Researcher: The target is a UspA domain-containing protein from Olavius sp. associated proteobacterium Delta 1, with this sequence: MFNRILVALKFGPASLHALKKALELARVSDADLHIFHAQDYTFQETDENDPEFVEIKKKTEIYYADEIEPLLGSLANVTFKSQPADPALHICKLAHMLPADLIVLGCHQLAEKISMGRLDYVGVTILEKAPCPVMLVPFNDR

The starting binder is a nanobody, numbered sequentially along its chain: EVQLVESGGGVVQPGGSLRLSCVASRIHYNLDMMAWYRQTPGNQRDWLATIISGDIAVYADSVKGRFTVSRDNAKNTVYLQMNSLRPEDTALYYCRDSNKNYWGQGTLVTVSS

Co-folded model of the target and the binder:
């Protein structure tokens, strides 16, 4: 069904839920799974010794080891990349370059305030610019 | 047109505690990558803490174990709980939206015996 699935990952339970669904789909389809985590794009020009950037890199490595790596199991073709980037732009570039035949993202039900939609600006931009199908995975923490 | 407004600063004795607030003026504001900084006269702003996503945060070594960031999405507010305050924590405290490089006006904290 799918050969190359791209997951847009943020820290938090909604995005982990979306990742779990993508993993299920990758196993059934025998697909490659690519996981991308966008760090704040302003770090592209930041000194590697900047204390905020150092701590964020450490936290990202710990999060991967604790929360993501255990989920991957024996799936052979998984990549994880975390780098400074504009999330929407970079996801769409990756989807074009791989190429991806599916993008997976979480749908935000975590907002405390009533809004007109479930998606933030990043999600809307990905839907508008994606070169392939996009799967939205809702998360209801209540 | 977002404004970030810090509050909660004041005078406190060494060992005391304060809770700072940073309120964003726009409804449904994304509080990811909200950070706290402080500045003493004649020095650069020092990074203290950043709330990355959800409740996940990182801290500068100088404040680990004493300061905690948190947020309330319903109130568009980020908090800095400061415990075990020391005279060297005396500074003007700023919140920042790192994604958009917006800064608040600052709130003064004075720790004096």
């Amino acid at each position: 069904m799918f050969n190359r699935i791209l997951v847009a990952l943020k820290f938090g339970p909604a995005s982990l839920h979306a990742l779990k669904k993508a993993l299920e789909l990758a196993r059934v389809s025998d697909a490659d799974l690519h996981i991308f985590h966008a760090q704040d794009y302003t770090f592209q020009e930041t000194d590697e010794n900047d204390p905020e950037f150092v701590e964020i890199k450490k936290k990202t490595e710990i999060y991967y080891a604790d929360e993501i790596e255990p989920l991957l199991g024996s799936l052979a073709n998984v990549t994880f990349k975390s780098q400074p980037a504009d999330p929407a732009l970079h996801i769409c570039k990756l989807a074009h370059m791989l190429p991806a035949d599916l993008i997976v993202l979480g749908c935000h039900q975590l907002a405390e305030k009533i809004s007109m939609g479930r998606l933030d600006y990043v999600g809307v931009t990905i839907l508008e610019k994606a070169p392939c199908p996009v799967m939205l995975v809702p998360f209801n923490d209540r | 047109e977002v404004q970030l407004v810090e509050s909660g600063g004041g005078v406190v004795q060494p060992g005391g505690s304060l809770r700072l607030s940073c309120v964003a003026s726009r409804i449904h504001y994304n509080l990811d990558m909200m950070a706290w900084y402080r500045q003493t006269p004649g020095n650069q702003r020092d990074w203290l803490a950043t709330i990355i996503s959800g409740d996940i945060a990182v801290y500068a070594d100088s404040v680990k174990g004493r300061f905690t960031v948190s947020r309330d999405n319903a109130k568009n507010t980020v908090y800095l709980q400061m415990n075990s305050l020391r005279p060297e924590d005396t500074a003007l405290y700023y919140c920042r939206d790192s994604n958009k490089n917006y800064w608040g006006q600052g709130t003064l904290v004075t720790v004096s015996s």

Where does it sit?

Modeller: It covers the target's Lys10 and Phe11, the stretch around Asp40 and Phe43, and a helical face carrying Glu52, Glu55, Ile56, Lys59 and Tyr63. All structures and outcomes here are computed predictions, untested by experiment.

Researcher: The first round is Lys100Phe in the binder's CDR3, where the lysine has no steady hold on the target. What happens?

Modeller: Predicted binding is far weaker, and the nanobody cannot be placed reliably. The contacts do not explain why.

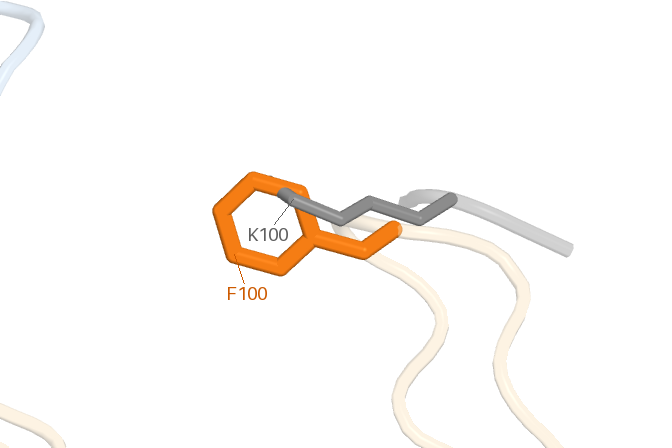
Lys100Phe, with the old side chain gray and the new one orange; target residues, blue in other close-ups, are too distant to appear. Only one of the repeated predictions is pictured each time, with dashes for its possible hydrogen bonds; the text follows the consensus of the predictions, so the two can differ.

Researcher: And Ser98Phe? That CDR3 serine only grazes the target's Asp40, Thr42 and Glu52.

Modeller: The variant is much less likely to bind, by the model. No dependable complex emerges, perhaps because a greasy ring suits these polar, partly acidic neighbours poorly.

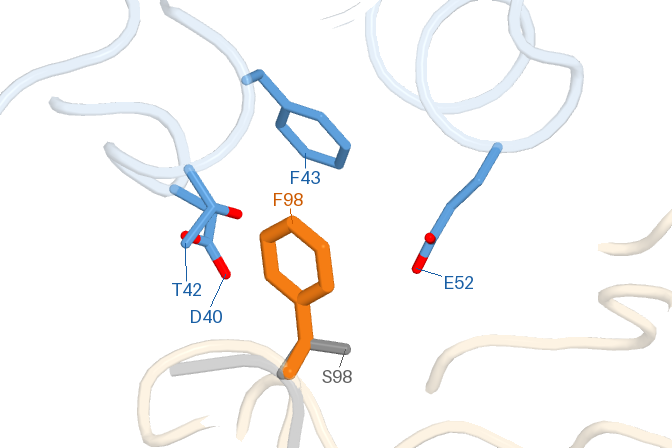
Ser98Phe, laid onto the earlier pose, beside target Asp40, Thr42, Phe43 and Glu52.

Researcher: In CDR2, Ser53 rests against target Phe11 and hydrogen-bonds to its backbone. What does Ser53Tyr do?

Modeller: It is predicted to impair binding severely, leaving the placement uncertain. A large, rigid ring may not fit against this target loop.

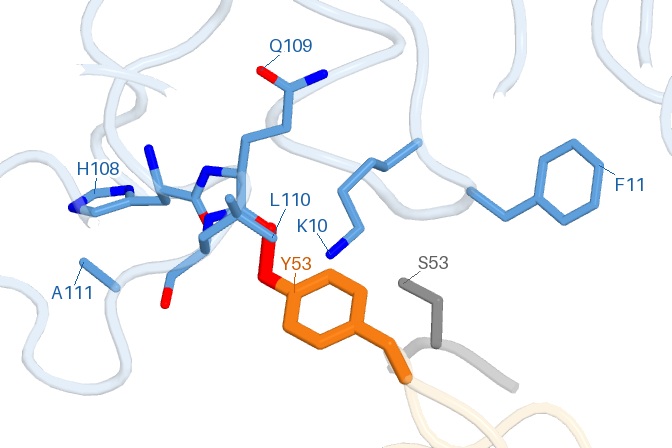
Ser53Tyr with target Lys10, Phe11 and His108 through Ala111.

Researcher: How about Ser98Val, back at the serine that skims target Asp40, Thr42 and Glu52?

Modeller: It is predicted to bind far more weakly, with no settled arrangement. Valine removes the hydroxyl and presumably offers those polar groups nothing in return.

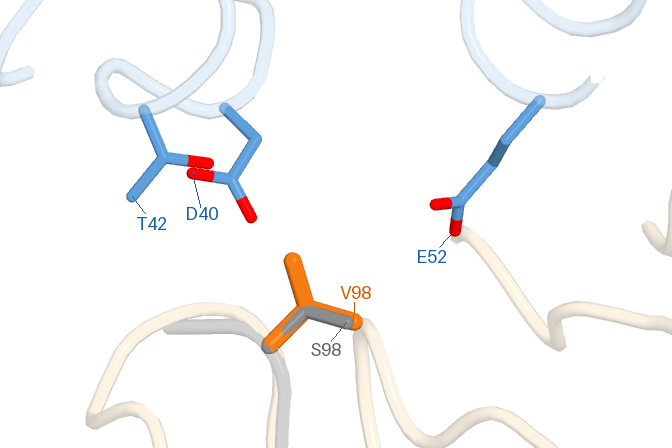
Ser98Val, laid onto the earlier pose, near target Asp40, Thr42 and Glu52.

Researcher: Ile52Trp changes a CDR2 residue nestled among the target's Phe11, Ile56 and Lys59. How does it fare?

Modeller: Binding becomes much less likely, by the model, and no trustworthy interface forms. The isoleucine probably fills a space too tight for tryptophan.

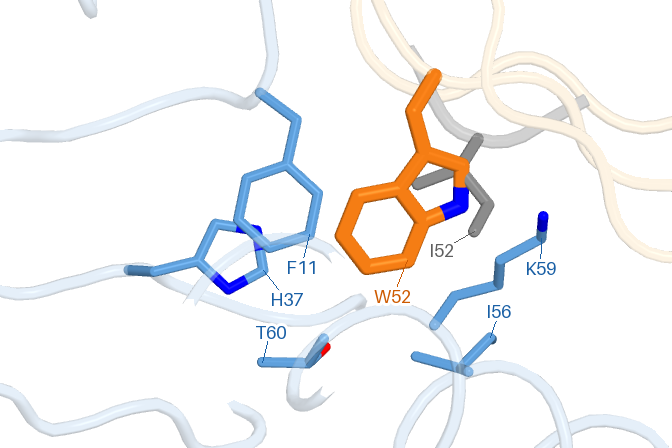
Ile52Trp among target Phe11, His37, Ile56, Lys59 and Thr60.

Researcher: What about Asn99Asp in CDR3? The asparagine makes a backbone hydrogen bond with target Tyr41.

Modeller: Predicted binding is much weaker, without a clear docking position. Aspartate could keep a backbone bond, so the likelier problem is its negative charge near target Asp40.

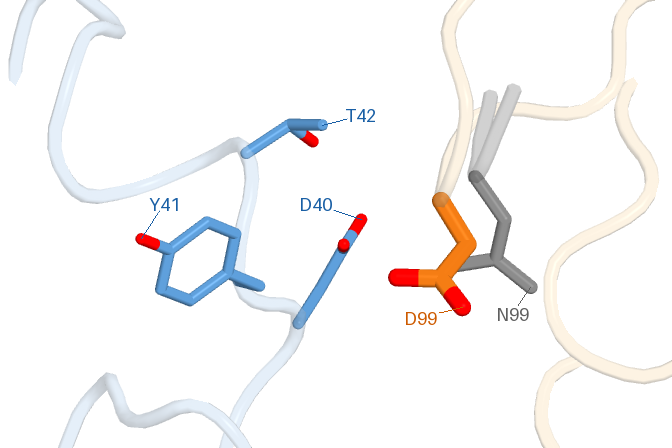
Asn99Asp beside target Asp40, Tyr41 and Thr42.

Researcher: And Ser98Arg, replacing the serine in faint contact with target Asp40, Thr42 and Glu52?

Modeller: This swap is predicted to improve binding and enters the running best. Arginine forms a salt bridge with target Glu52, hydrogen-bonds to Thr42 and lies against Phe43. Its reach and positive tip appear to complement this acidic patch.

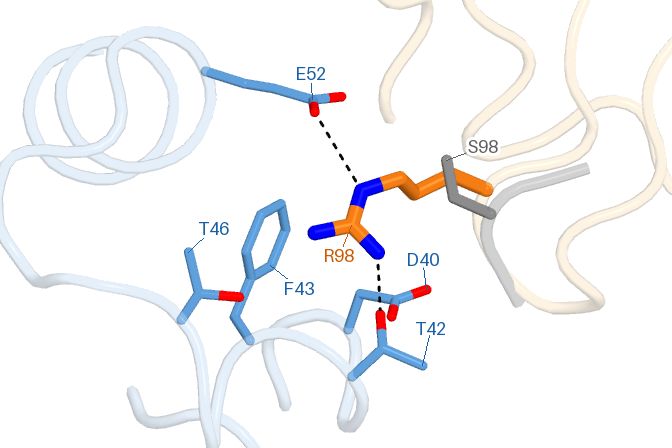
Ser98Arg with target Asp40, Thr42, Phe43, Thr46 and Glu52.

Researcher: With Arg98 in place, Ser53Gly removes the side chain from the residue bonded to target Phe11's backbone. What follows?

Modeller: Predicted binding is about the same, so serine stays. Glycine only brushes Phe11, suggesting that the serine's contacts contribute little.

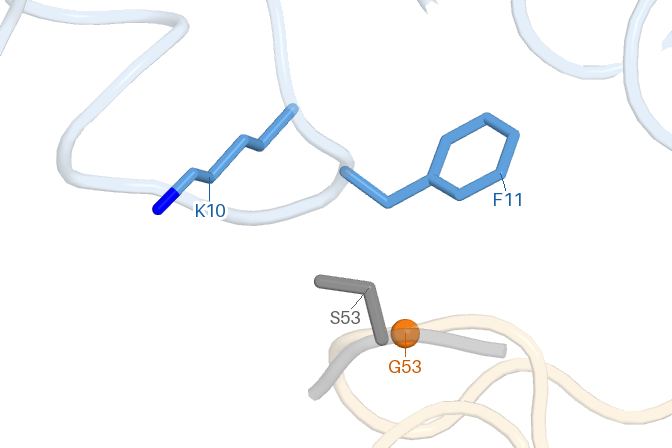
Ser53Gly beside target Lys10 and Phe11.

Researcher: Val58 in CDR2 lies against the target's Glu55, Ile56 and Lys59. What does Val58Phe give?

Modeller: It is predicted to bind much more weakly than the running best. The complex is poorly defined, possibly because the ring crowds the target helix.

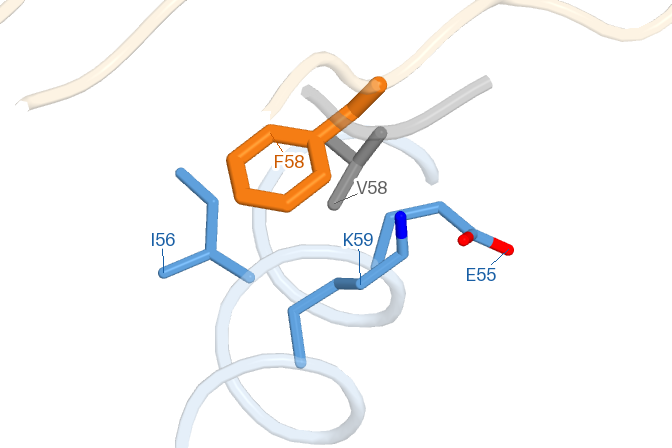
Val58Phe with target Glu55, Ile56 and Lys59.

Researcher: The binder's own Ile56, in CDR2, touches target Phe11, Lys59 and Tyr63. What about Ile56Val?

Modeller: Predicted binding is stronger, and Val56 joins Arg98 in the running best. Valine keeps the same partners. Elsewhere, binder Asp32 regains the salt bridge to target Lys10 seen in the starting design, while binder Ile52 loses touch with target Lys59. The shorter side chain may let the loops settle more comfortably.

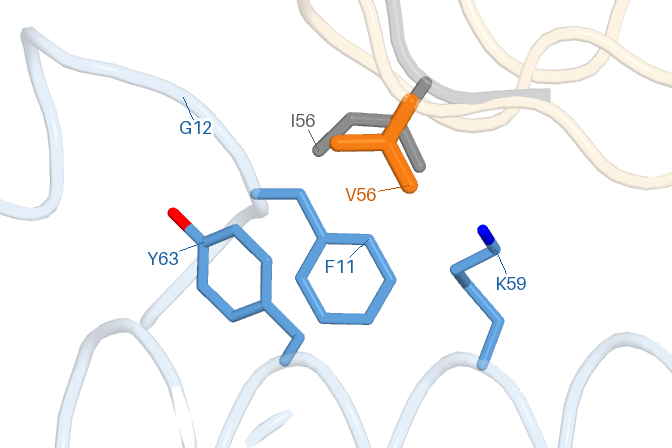
Binder Ile56Val with target Phe11, Gly12, Lys59 and Tyr63.

Researcher: Arg98Thr replaces the arginine engaging target Thr42, Phe43 and Glu52. How does that round go?

Modeller: The swap is predicted to impair binding greatly, and no reliable placement remains. Short and uncharged, threonine cannot reproduce the salt bridge, which plausibly contributes.

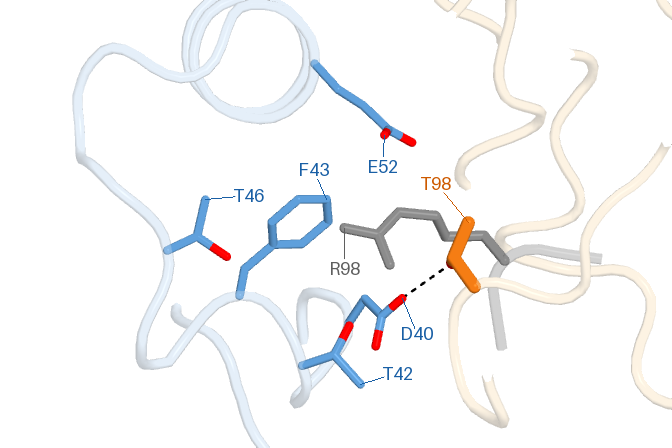
Arg98Thr with target Asp40, Thr42, Phe43, Thr46 and Glu52.

Researcher: And Val58His, at the valine facing target Glu55, Ile56 and Lys59?

Modeller: That design is far less likely to bind, by the model, and its docking is uncertain. With phenylalanine faring similarly, there seems to be little room for a ring, polar or not.

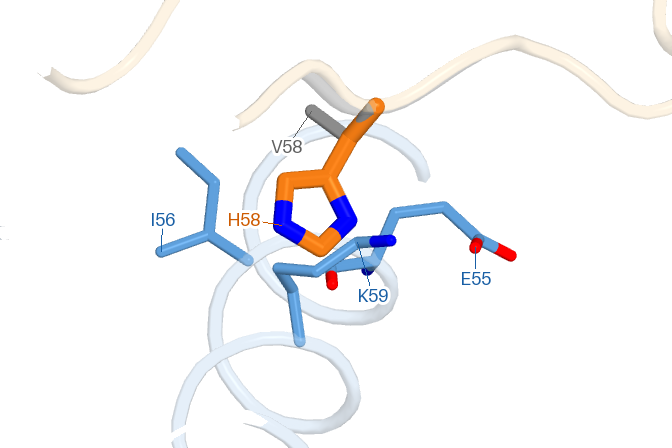
Val58His, laid onto the earlier pose, against target Glu55, Ile56 and Lys59.

Researcher: In the running best, CDR1's Met33 leans on target Phe43. What does Met33Trp do?

Modeller: The variant is predicted to bind more tightly, so Trp33 is carried forward. It contacts the target's Gln39, Asp40, Phe43 and Ile56, probably filling space that methionine leaves open. Binder Ile52 also recovers its contact with target Lys59, binder Ser53 meets target Lys10, and binder Arg98 adds a hydrogen bond to target Thr46.

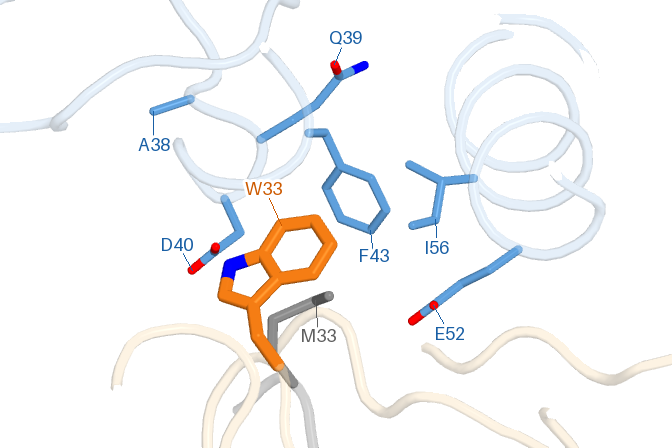
Met33Trp among target Ala38, Gln39, Asp40, Phe43, Glu52 and Ile56.

Researcher: Arg98 now touches target Thr42, Phe43, Thr46 and Glu52. What happens with Arg98Glu?

Modeller: Predicted binding is far weaker, with no credible complex. Reversing the charge likely turns attraction to target Glu52 into repulsion.

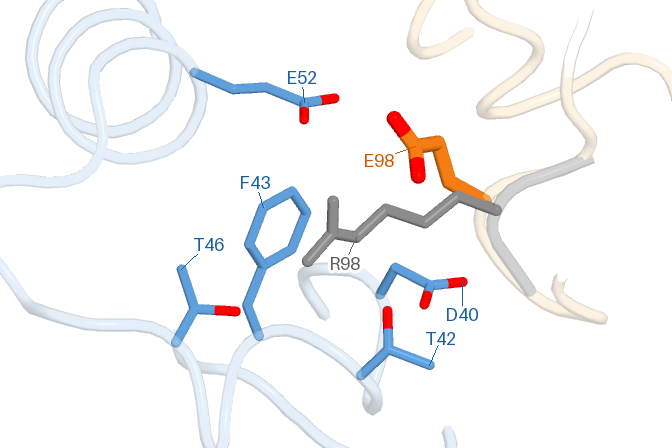
Arg98Glu, laid onto the earlier pose, with target Asp40, Thr42, Phe43, Thr46 and Glu52.

Researcher: And Trp33Phe, where the tryptophan spans target Gln39, Asp40, Phe43 and Ile56?

Modeller: It is predicted to bind more weakly, so tryptophan stays. Phenylalanine loses target Phe43 but keeps the other partners. Binder Asn99 also loses a hydrogen bond to target Asp40, although binder Thr50 gains packing against target Glu52. The smaller ring apparently cannot cover the whole patch.

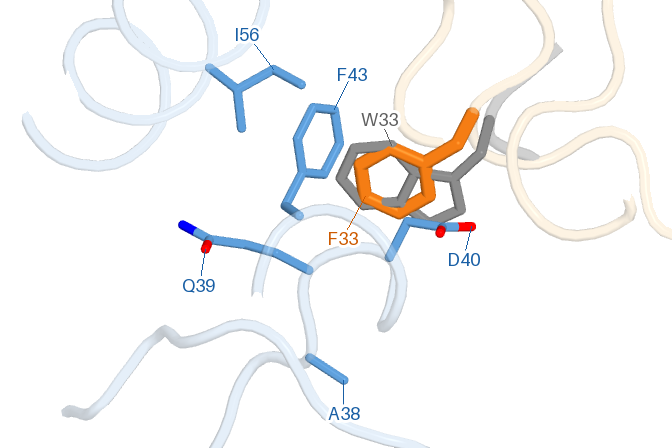
Trp33Phe with target Ala38, Gln39, Asp40, Phe43 and Ile56.

Researcher: Thr50 in CDR2 hydrogen-bonds to target Glu52. How does Thr50Asp compare?

Modeller: It is predicted to impair binding sharply, leaving the interface unresolved. A carboxylate in place of the hydroxyl probably repels the glutamate.

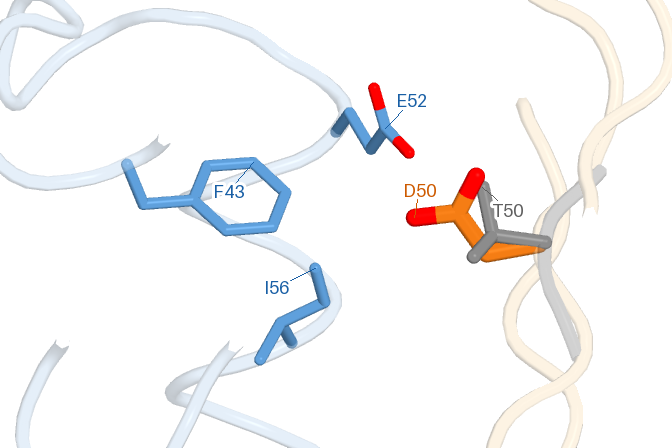
Thr50Asp, laid onto the earlier pose, near target Phe43, Glu52 and Ile56.

Researcher: What about Ser53Gln? The serine now touches target Lys10 and bonds to Phe11's backbone.

Modeller: Predicted binding is essentially unchanged, and the running best keeps serine. Glutamine retains those contacts, rests on target Phe11 and hydrogen-bonds to target His37. The cost of ordering a flexible side chain may offset the additions.

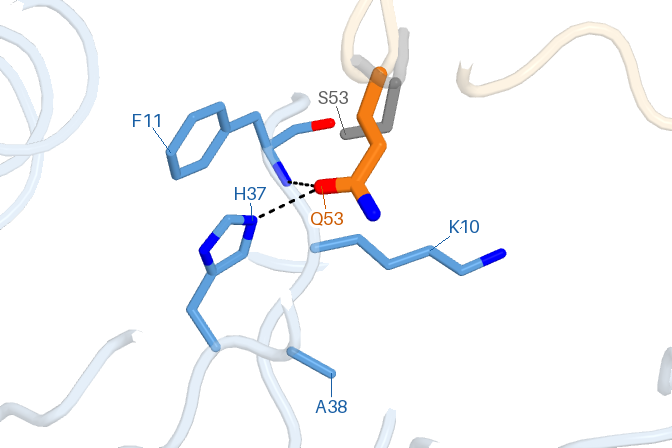
Ser53Gln with target Lys10, Phe11, His37 and Ala38.

Researcher: And Val56Gly, at the binder valine sitting against target Phe11, Lys59 and Tyr63?

Modeller: It is predicted to bind much more weakly. Glycine makes no lasting target contact, and binder Ile52 loses target Ile56. New packing of binder Thr50 on target Glu52, and binder Asn99 on target Tyr41, does not compensate. Position 56 seems to need a hydrophobic side chain.

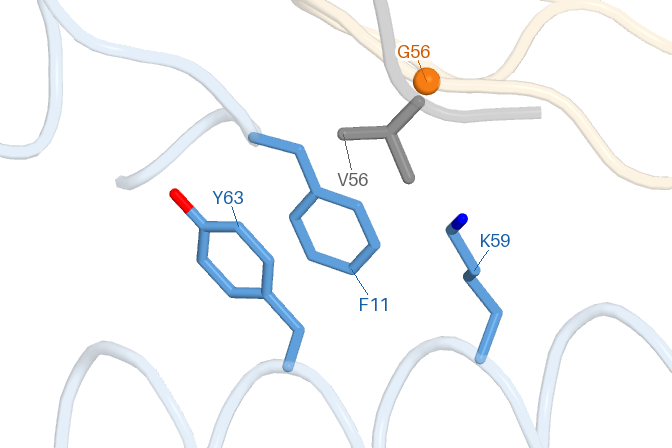
Val56Gly with target Phe11, Lys59 and Tyr63.

Researcher: Which design is best overall?

Modeller: The one carrying Met33Trp, Ile56Val and Ser98Arg. Its interface is confidently modelled, and it is far more likely to bind than the starting design, by the model.

Its sequence is: EVQLVESGGGVVQPGGSLRLSCVASRIHYNLDWMAWYRQTPGNQRDWLATIISGDVAVYADSVKGRFTVSRDNAKNTVYLQMNSLRPEDTALYYCRDRNKNYWGQGTLVTVSS

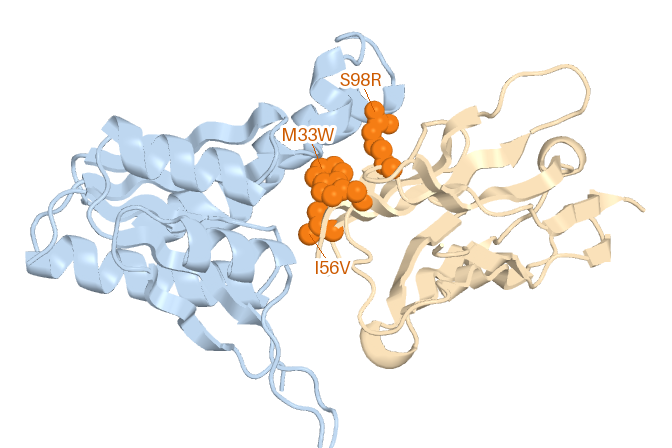
The whole final complex, with the target pale blue, the binder pale orange and the side chains changed by Met33Trp, Ile56Val and Ser98Arg as orange spheres.

Researcher: So what does this target want from a binder?

Modeller: The predictions favor a long, positive side chain at binder position 98, where arginine reaches target Glu52, Thr42 and Thr46. They favor a broad aromatic at 33, where tryptophan covers target Gln39, Asp40, Phe43 and Ile56. Against target Phe11 and the helix, they prefer compact, branched hydrophobics: binder Ile52, Val56 and Val58.

Polar contacts support that core. Binder Tyr37 and Thr50 hydrogen-bond to target Glu52, and binder Asn99 to target Asp40 and Tyr41. Binder Asp32 and Lys64 pair with target Lys10 and Glu55 respectively, while framework Trp47 lies on the target helix, though no swap probes these three or Tyr37.

The predictions argue against acids at binder positions 50, 98 and 99, hydrophobics or threonine at 98, rings at 52, 53 and 58, glycine at 56 and phenylalanine at 100. Position 53 accepts glycine or glutamine, with no predicted gain over serine.